Fitting a minibinder to the helical face of a GAF domain protein

The site on this target, a GAF domain-containing protein from Pseudomonadota, poses a problem of mixed chemistry. Valines and leucines lie among arginines and acidic residues, so a binder must cover nonpolar surface while accommodating the charges beside it. All structures and binding outcomes described here were computed, and none came from an assay.

Target sequence: MHPVYEWHAAPLPADEAKRLQLLRSLDLLDTPHEEVFDRVTRVVAELLQVPVALVSLVDEHRQWFKSRLGLDVCETARDVSFCAYALHSERLLLVEDTHADARFAGNPLVTGAPHVRFYAGVPLRSSGGFVLGTLCAIDTKPRRLSASTQAALCDLAATVEREIVQREAARETREI

Starting minibinder: MSIDEERFERVLELIGDIFDLFFGSDDSSDSSSRRSRRRAYGVIEQLLKKYGFPELYDIIRRQ

The predicted pose of the binder on its target:
Amino acid sequence: MHPVYEWHAAPLPADEAKRLQLLRSLDLLDTPHEEVFDRVTRVVAELLQVPVALVSLVDEHRQWFKSRLGLDVCETARDVSFCAYALHSERLLLVEDTHADARFAGNPLVTGAPHVRFYAGVPLRSSGGFVLGTLCAIDTKPRRLSASTQAALCDLAATVEREIVQREAARETREI
Amino acid sequence: MSIDEERFERVLELIGDIFDLFFGSDDSSDSSSRRSRRRAYGVIEQLLKKYGFPELYDIIRRQ
């Protein structure tokens, strides 16, 4: 039994062209993994006791994983991604059970492998406020997060944002 | 090594990671350092609750 929901890709954020230009300028996409980001996903996976934790960057047609724990691929399509929806969240996108969320119940990652049931994603912002991606946690079981755990996840995301902002500032200084 | 010793050692490694994340830069101001300390100990508290070591948090907090 499966109700047929037509799923939809997330809408594009405002100023998408400028967002993509900035994202591509930071020398993050298609680069080797780095401990500063891997440390964050390692802590997230243990804190939330989830099998998958990612630092995901949302490019034009893909999400690319600057850090990935529990996932064997380095990128997936943007159209099916939960992180593309998280770009629009003010604080975090929390989907405690995908089967109970009309946005995601029909999503191919829910109805087929890997059968995602839980997603928590905190948007990662540039200094100018562009959302470049997310720090996220994923599980095949539904989960509830306490307000304290949500706050901890947001604080961990702030360390990723600090790294991104420092790289943004360093690039602007060199270009001057 | 026993299961409890493995869990304890893993928790200590994660605490180190948390400190590195929040204090790994030397460019923090005094007010930024206080905010980083508060955030780091908040994450540590949640981690220790998940691992079942609440008494360890009281010891770490006093540092």

On the binder's first helix, L14, I18, L21 and F22 lay against the target, while D17 and D20 paired with target arginines. The second helix added contacts of its own. Each candidate was made from the working design, the best so far, and compared with it. Mutations always refer to the binder.

The first candidate carried L21F. The leucine had rested against target R39, V40 and T159, with a backbone hydrogen bond to R162. Predicted association was strongly disfavored relative to the working design. No reliable bound arrangement emerged, suggesting that the ring was too bulky for this space between target helices.

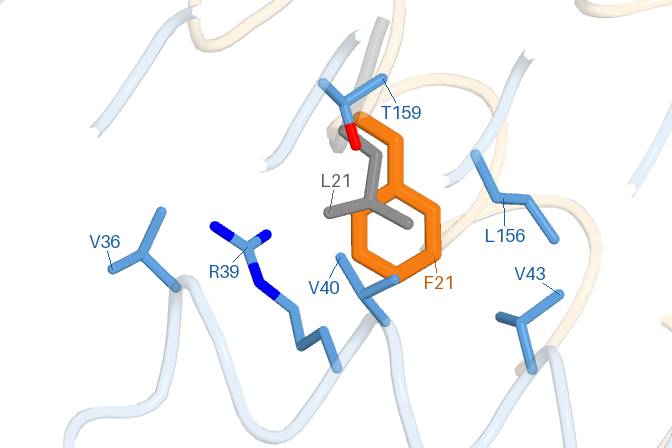
L21F near target R39, V40, V43 and T159, with the old side chain gray, the new one orange and target residues blue. These views use one predicted model apiece and draw its polar contacts as dashes; only those that persist from model to model count as bonds in the text.

F22I replaced a ring that lay against target D155, L156 and T159. Here the prediction was that binding fell sharply. The binder could not be placed with confidence, perhaps because a shorter, branched side chain cannot cover the same surface.

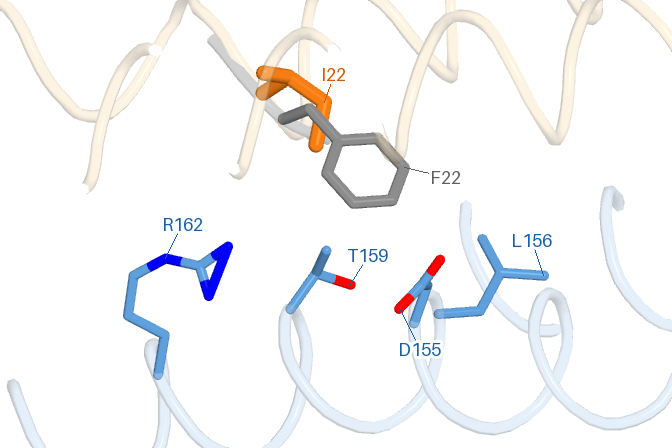
F22I beside target D155, L156, T159 and R162.

The next candidate combined F22I with Q46Y, at a glutamine that touched target S148. Modelled binding dropped steeply, and the placement was again uncertain. Since F22I alone had done likewise, this revealed little about the tyrosine.

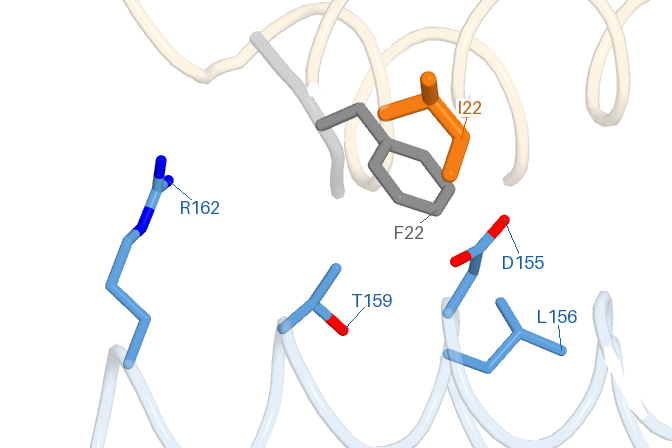
F22I in the double mutant, with target D155, L156, T159 and R162.

I18V trimmed a side chain that contacted target V43. When it was introduced, predicted binding improved. The valine kept that contact, while binder Q46 and K50 gained hydrogen bonds to the backbone of target S148 and L47, respectively. Binder L47 also reached target L47, although binder V43 lost touch with target L156. Removing one carbon may have let the helices settle differently. I18V entered the working design.

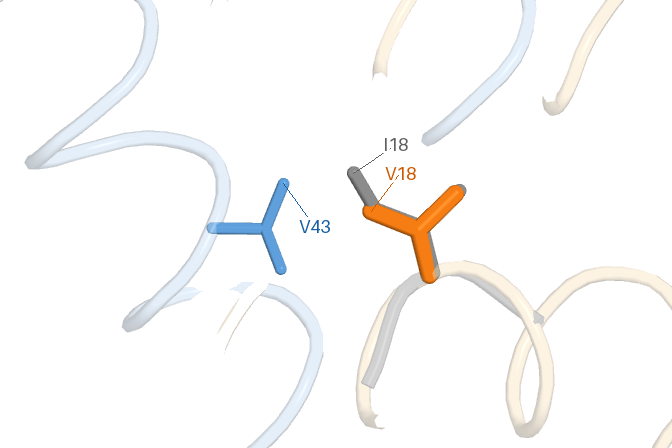
I18V next to target V43.

D27S changed a loop residue with no lasting target contact. This variant was expected to bind on par with the working design. The serine also stayed clear of the target, and a new contact between binder Q46 and target T149 brought no evident benefit. The mutation was not kept.

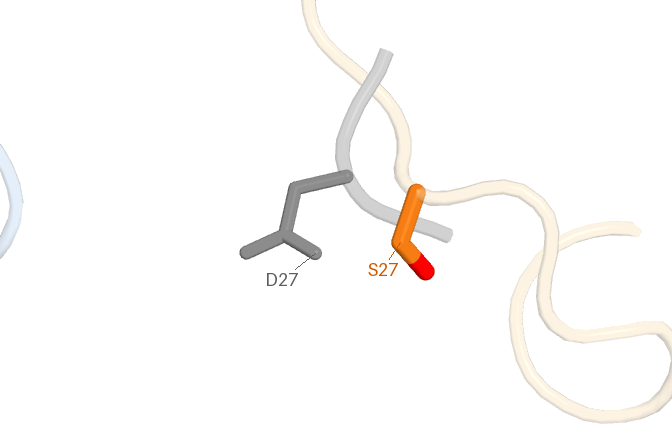
D27S, with no target residue near enough to draw.

Q46E put a charge on a residue that touched target L47 and hydrogen-bonded to T149 and the backbone of S148. Predicted association was level with the working design. Glutamate still hydrogen-bonded to both residues and binder V43 regained target L156, but binder K50 lost its hold on target L47. These changes may have cancelled, and Q46 stayed.

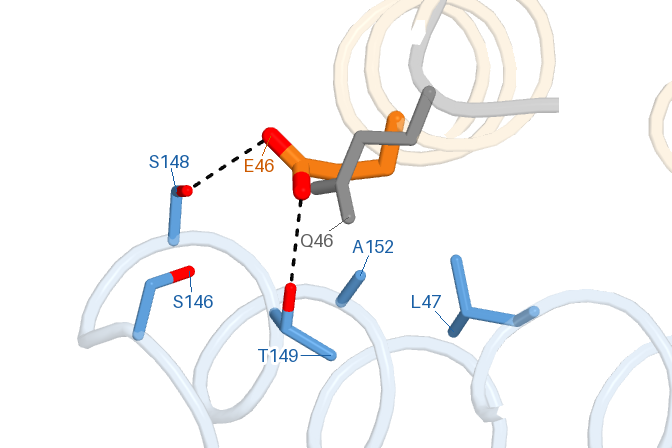
Q46E among target L47, S148, T149 and A152.

F22Y added a hydroxyl to the ring lying on target D155, L156 and T159. The computed verdict was a large fall in binding, with no dependable bound structure. The hydroxyl may have lacked room or a partner to replace the water it would shed.

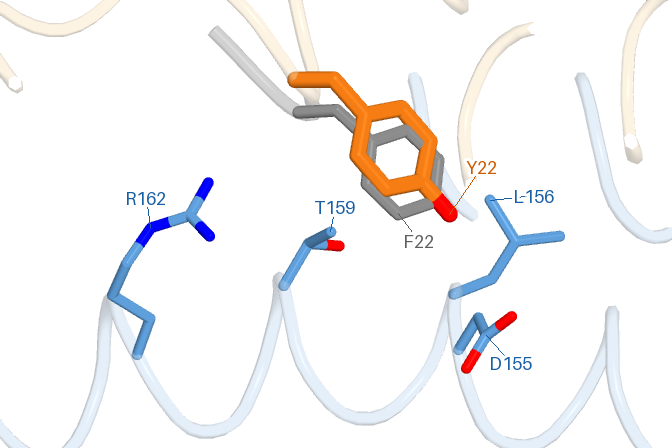
F22Y facing target D155, L156, T159 and R162.

R10K and Q46I came together. The arginine had no persistent contact, whereas the glutamine touched target L47 and hydrogen-bonded to S148 and T149. Binding rose in the model. K10 formed a salt bridge with target E46, and I46 nestled against target L47 and S148. The glutamine's hydrogen bonds were gone, as was the one from binder K50. Either the new ion pair or the nonpolar contact could explain the gain, and both mutations were carried forward.

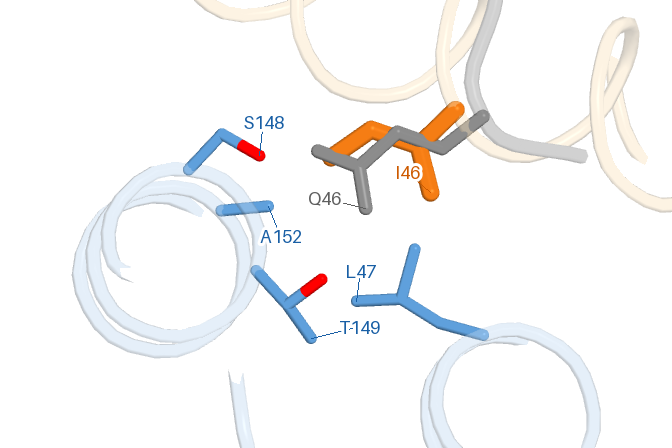
Q46I with target L47, S148, T149 and A152.

Another candidate paired V18D, at the contact with target V43, with D26Y, at a loop position lacking a stable contact. With these introduced, predicted binding was greatly weakened, and no trustworthy complex resulted. Burying a carboxylate against valine is costly and was the likelier cause, though neither mutation was tried alone.

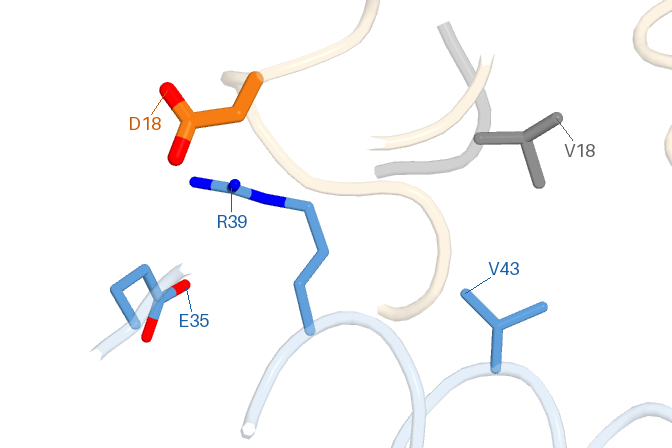
V18D laid onto the earlier design's pose, near target E35, R39 and V43.

S32E altered a second-helix residue that did not regularly meet the target. The variant was expected to bind about as well as the working design. The glutamate found no partner either, which probably explains the indifference, and it was not retained.

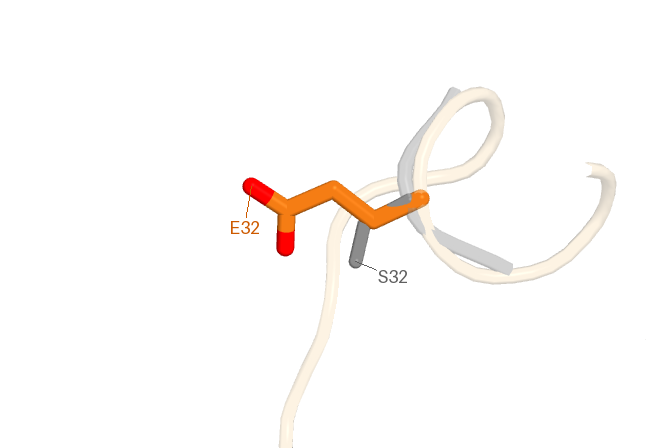
S32E, with no target residue within drawing range.

K10R and L14Q changed the lysine paired with target E46 and the leucine touching target V43 and E46. Modelled association was heavily disfavored. R10 only grazed E46, and Q14 kept E46 but lost V43. Earlier working designs had tolerated R10, so losing the nonpolar contact plausibly mattered, but the two effects were not separated.

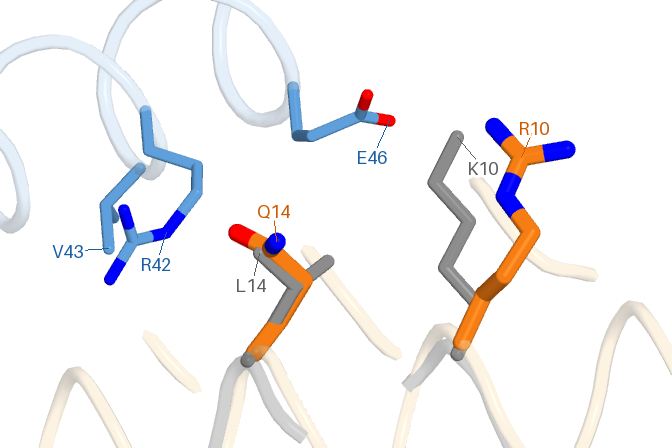
L14Q and K10R alongside target R42, V43 and E46.

S25D replaced a loop serine that hydrogen-bonded to target R162. Predicted binding was flat. Despite its complementary charge, aspartate made no lasting contact, so the serine's bond was probably worth little. The working design stayed as it was.

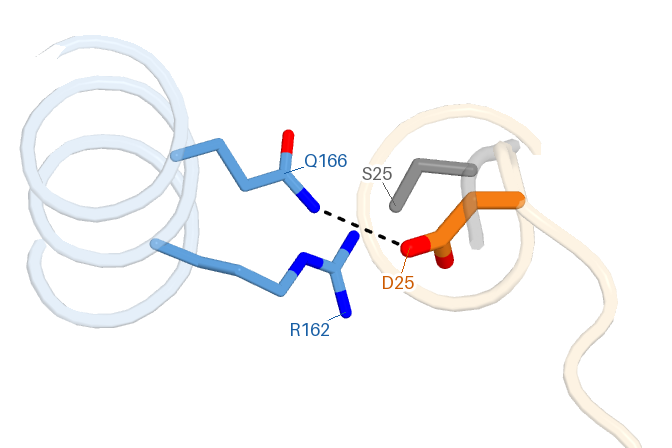
S25D near target R162 and Q166.

D17G and F22L were introduced together. The aspartate had formed salt bridges with target R39 and R42, close to the like charge of E35, and the ring had covered target D155, L156 and T159. Computed binding plunged, leaving no credible placement. Glycine removes the ion pairs and tends to loosen helices, while leucine lacks the flat ring, so either could have been responsible.

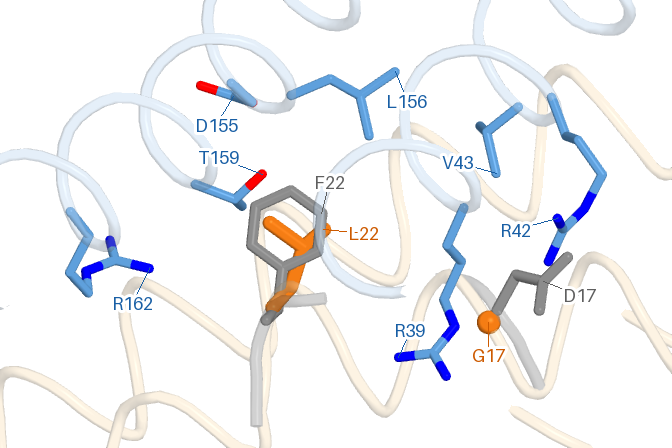
F22L and D17G with target R39, R42, D155, L156 and T159.

F22Y then recurred in the updated working design, where the ring still met target D155, L156 and T159. Predicted binding was again greatly weakened and the complex uncertain. The mutations adopted in between had apparently not made the hydroxyl acceptable.

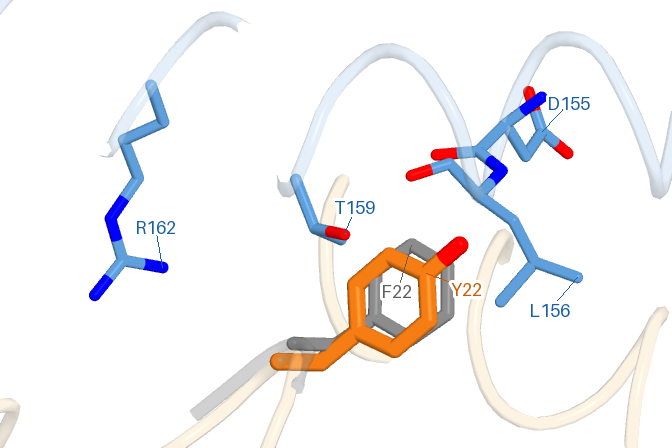
F22Y against target D155, L156, T159 and R162.

L21F and F22Y jointly changed the neighbors spanning target R39, V40, D155, L156 and T159. This variant was expected to bind far more weakly. It had no well-defined bound position, consistent with each mutation alone, and neither appeared to compensate for the other.

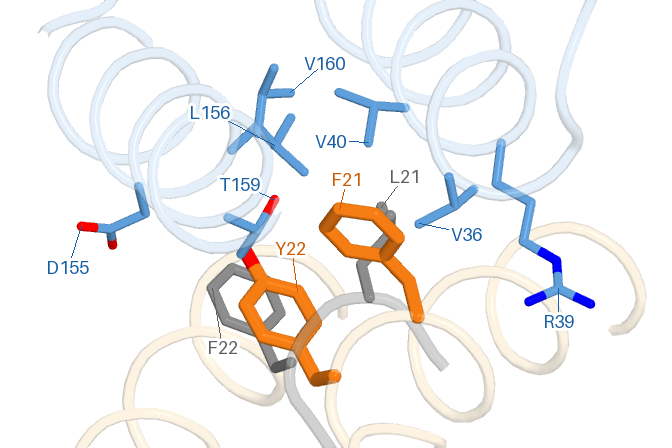
L21F and F22Y amid target R39, V40, D155, L156 and T159.

S28L changed a loop serine with no consistent target contact. Predicted association matched the working design. Leucine likewise made no steady contact, presumably having no surface within reach, and was left out.

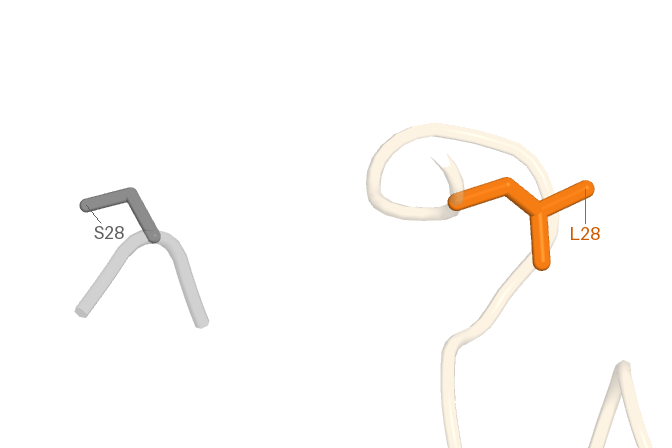
S28L, with the old binder laid onto the new pose and no target residue close enough to draw.

D20E and K50I changed an aspartate salt-bridged to target R39 and a lysine touching target L47. The prediction was that binding went up. E20 still lay against R39 but without the salt bridge, while I50 contacted both target L47 and Q49. Isoleucine plausibly suited that leucine better than a charged side chain, although the credit cannot be divided. Both mutations were kept.

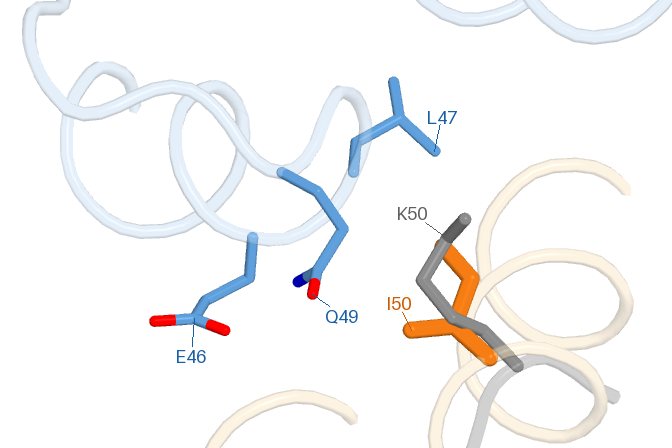
K50I beside target E46, L47 and Q49.

That candidate was the best overall, carrying R10K, I18V, D20E, Q46I and K50I. It had a confidently modelled interface and was predicted to bind far better than the start.

Final minibinder: MSIDEERFEKVLELIGDVFELFFGSDDSSDSSSRRSRRRAYGVIEILLKIYGFPELYDIIRRQ

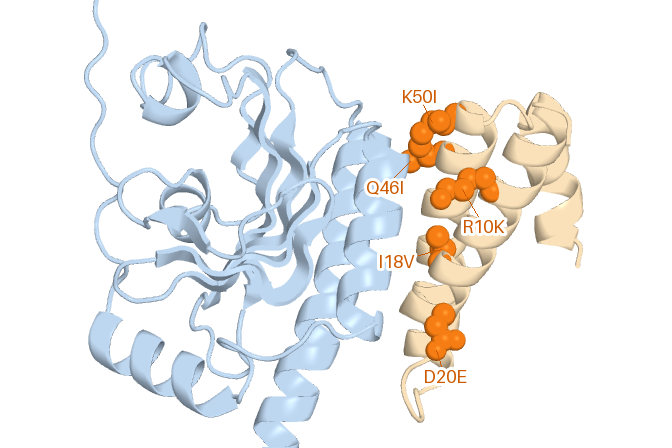
The final complex, with the target pale blue, the binder pale orange and side chains that differ from the start as orange spheres.

The predictions favor a closely fitted nonpolar center: binder L21 against target V40 and T159, F22 over target D155, L156 and T159, and L14 and a compact V18 on target V43. Near target L47, they favor isoleucines at binder positions 46 and 50, though each arrived with a second mutation.

Around that center, the favored design paired binder D17 with target R39 and R42, binder R39 with target D155, and binder Y51 with target E46, though none was tested in isolation. The salt bridge from binder K10 was not evident in the final interface, so its value is uncertain. The predictions argue against phenylalanine at 21, isoleucine or tyrosine at 22 and, less directly, polar or charged residues at 14 and 18. Mutations at binder positions 25, 27, 28 and 32 made little predicted difference.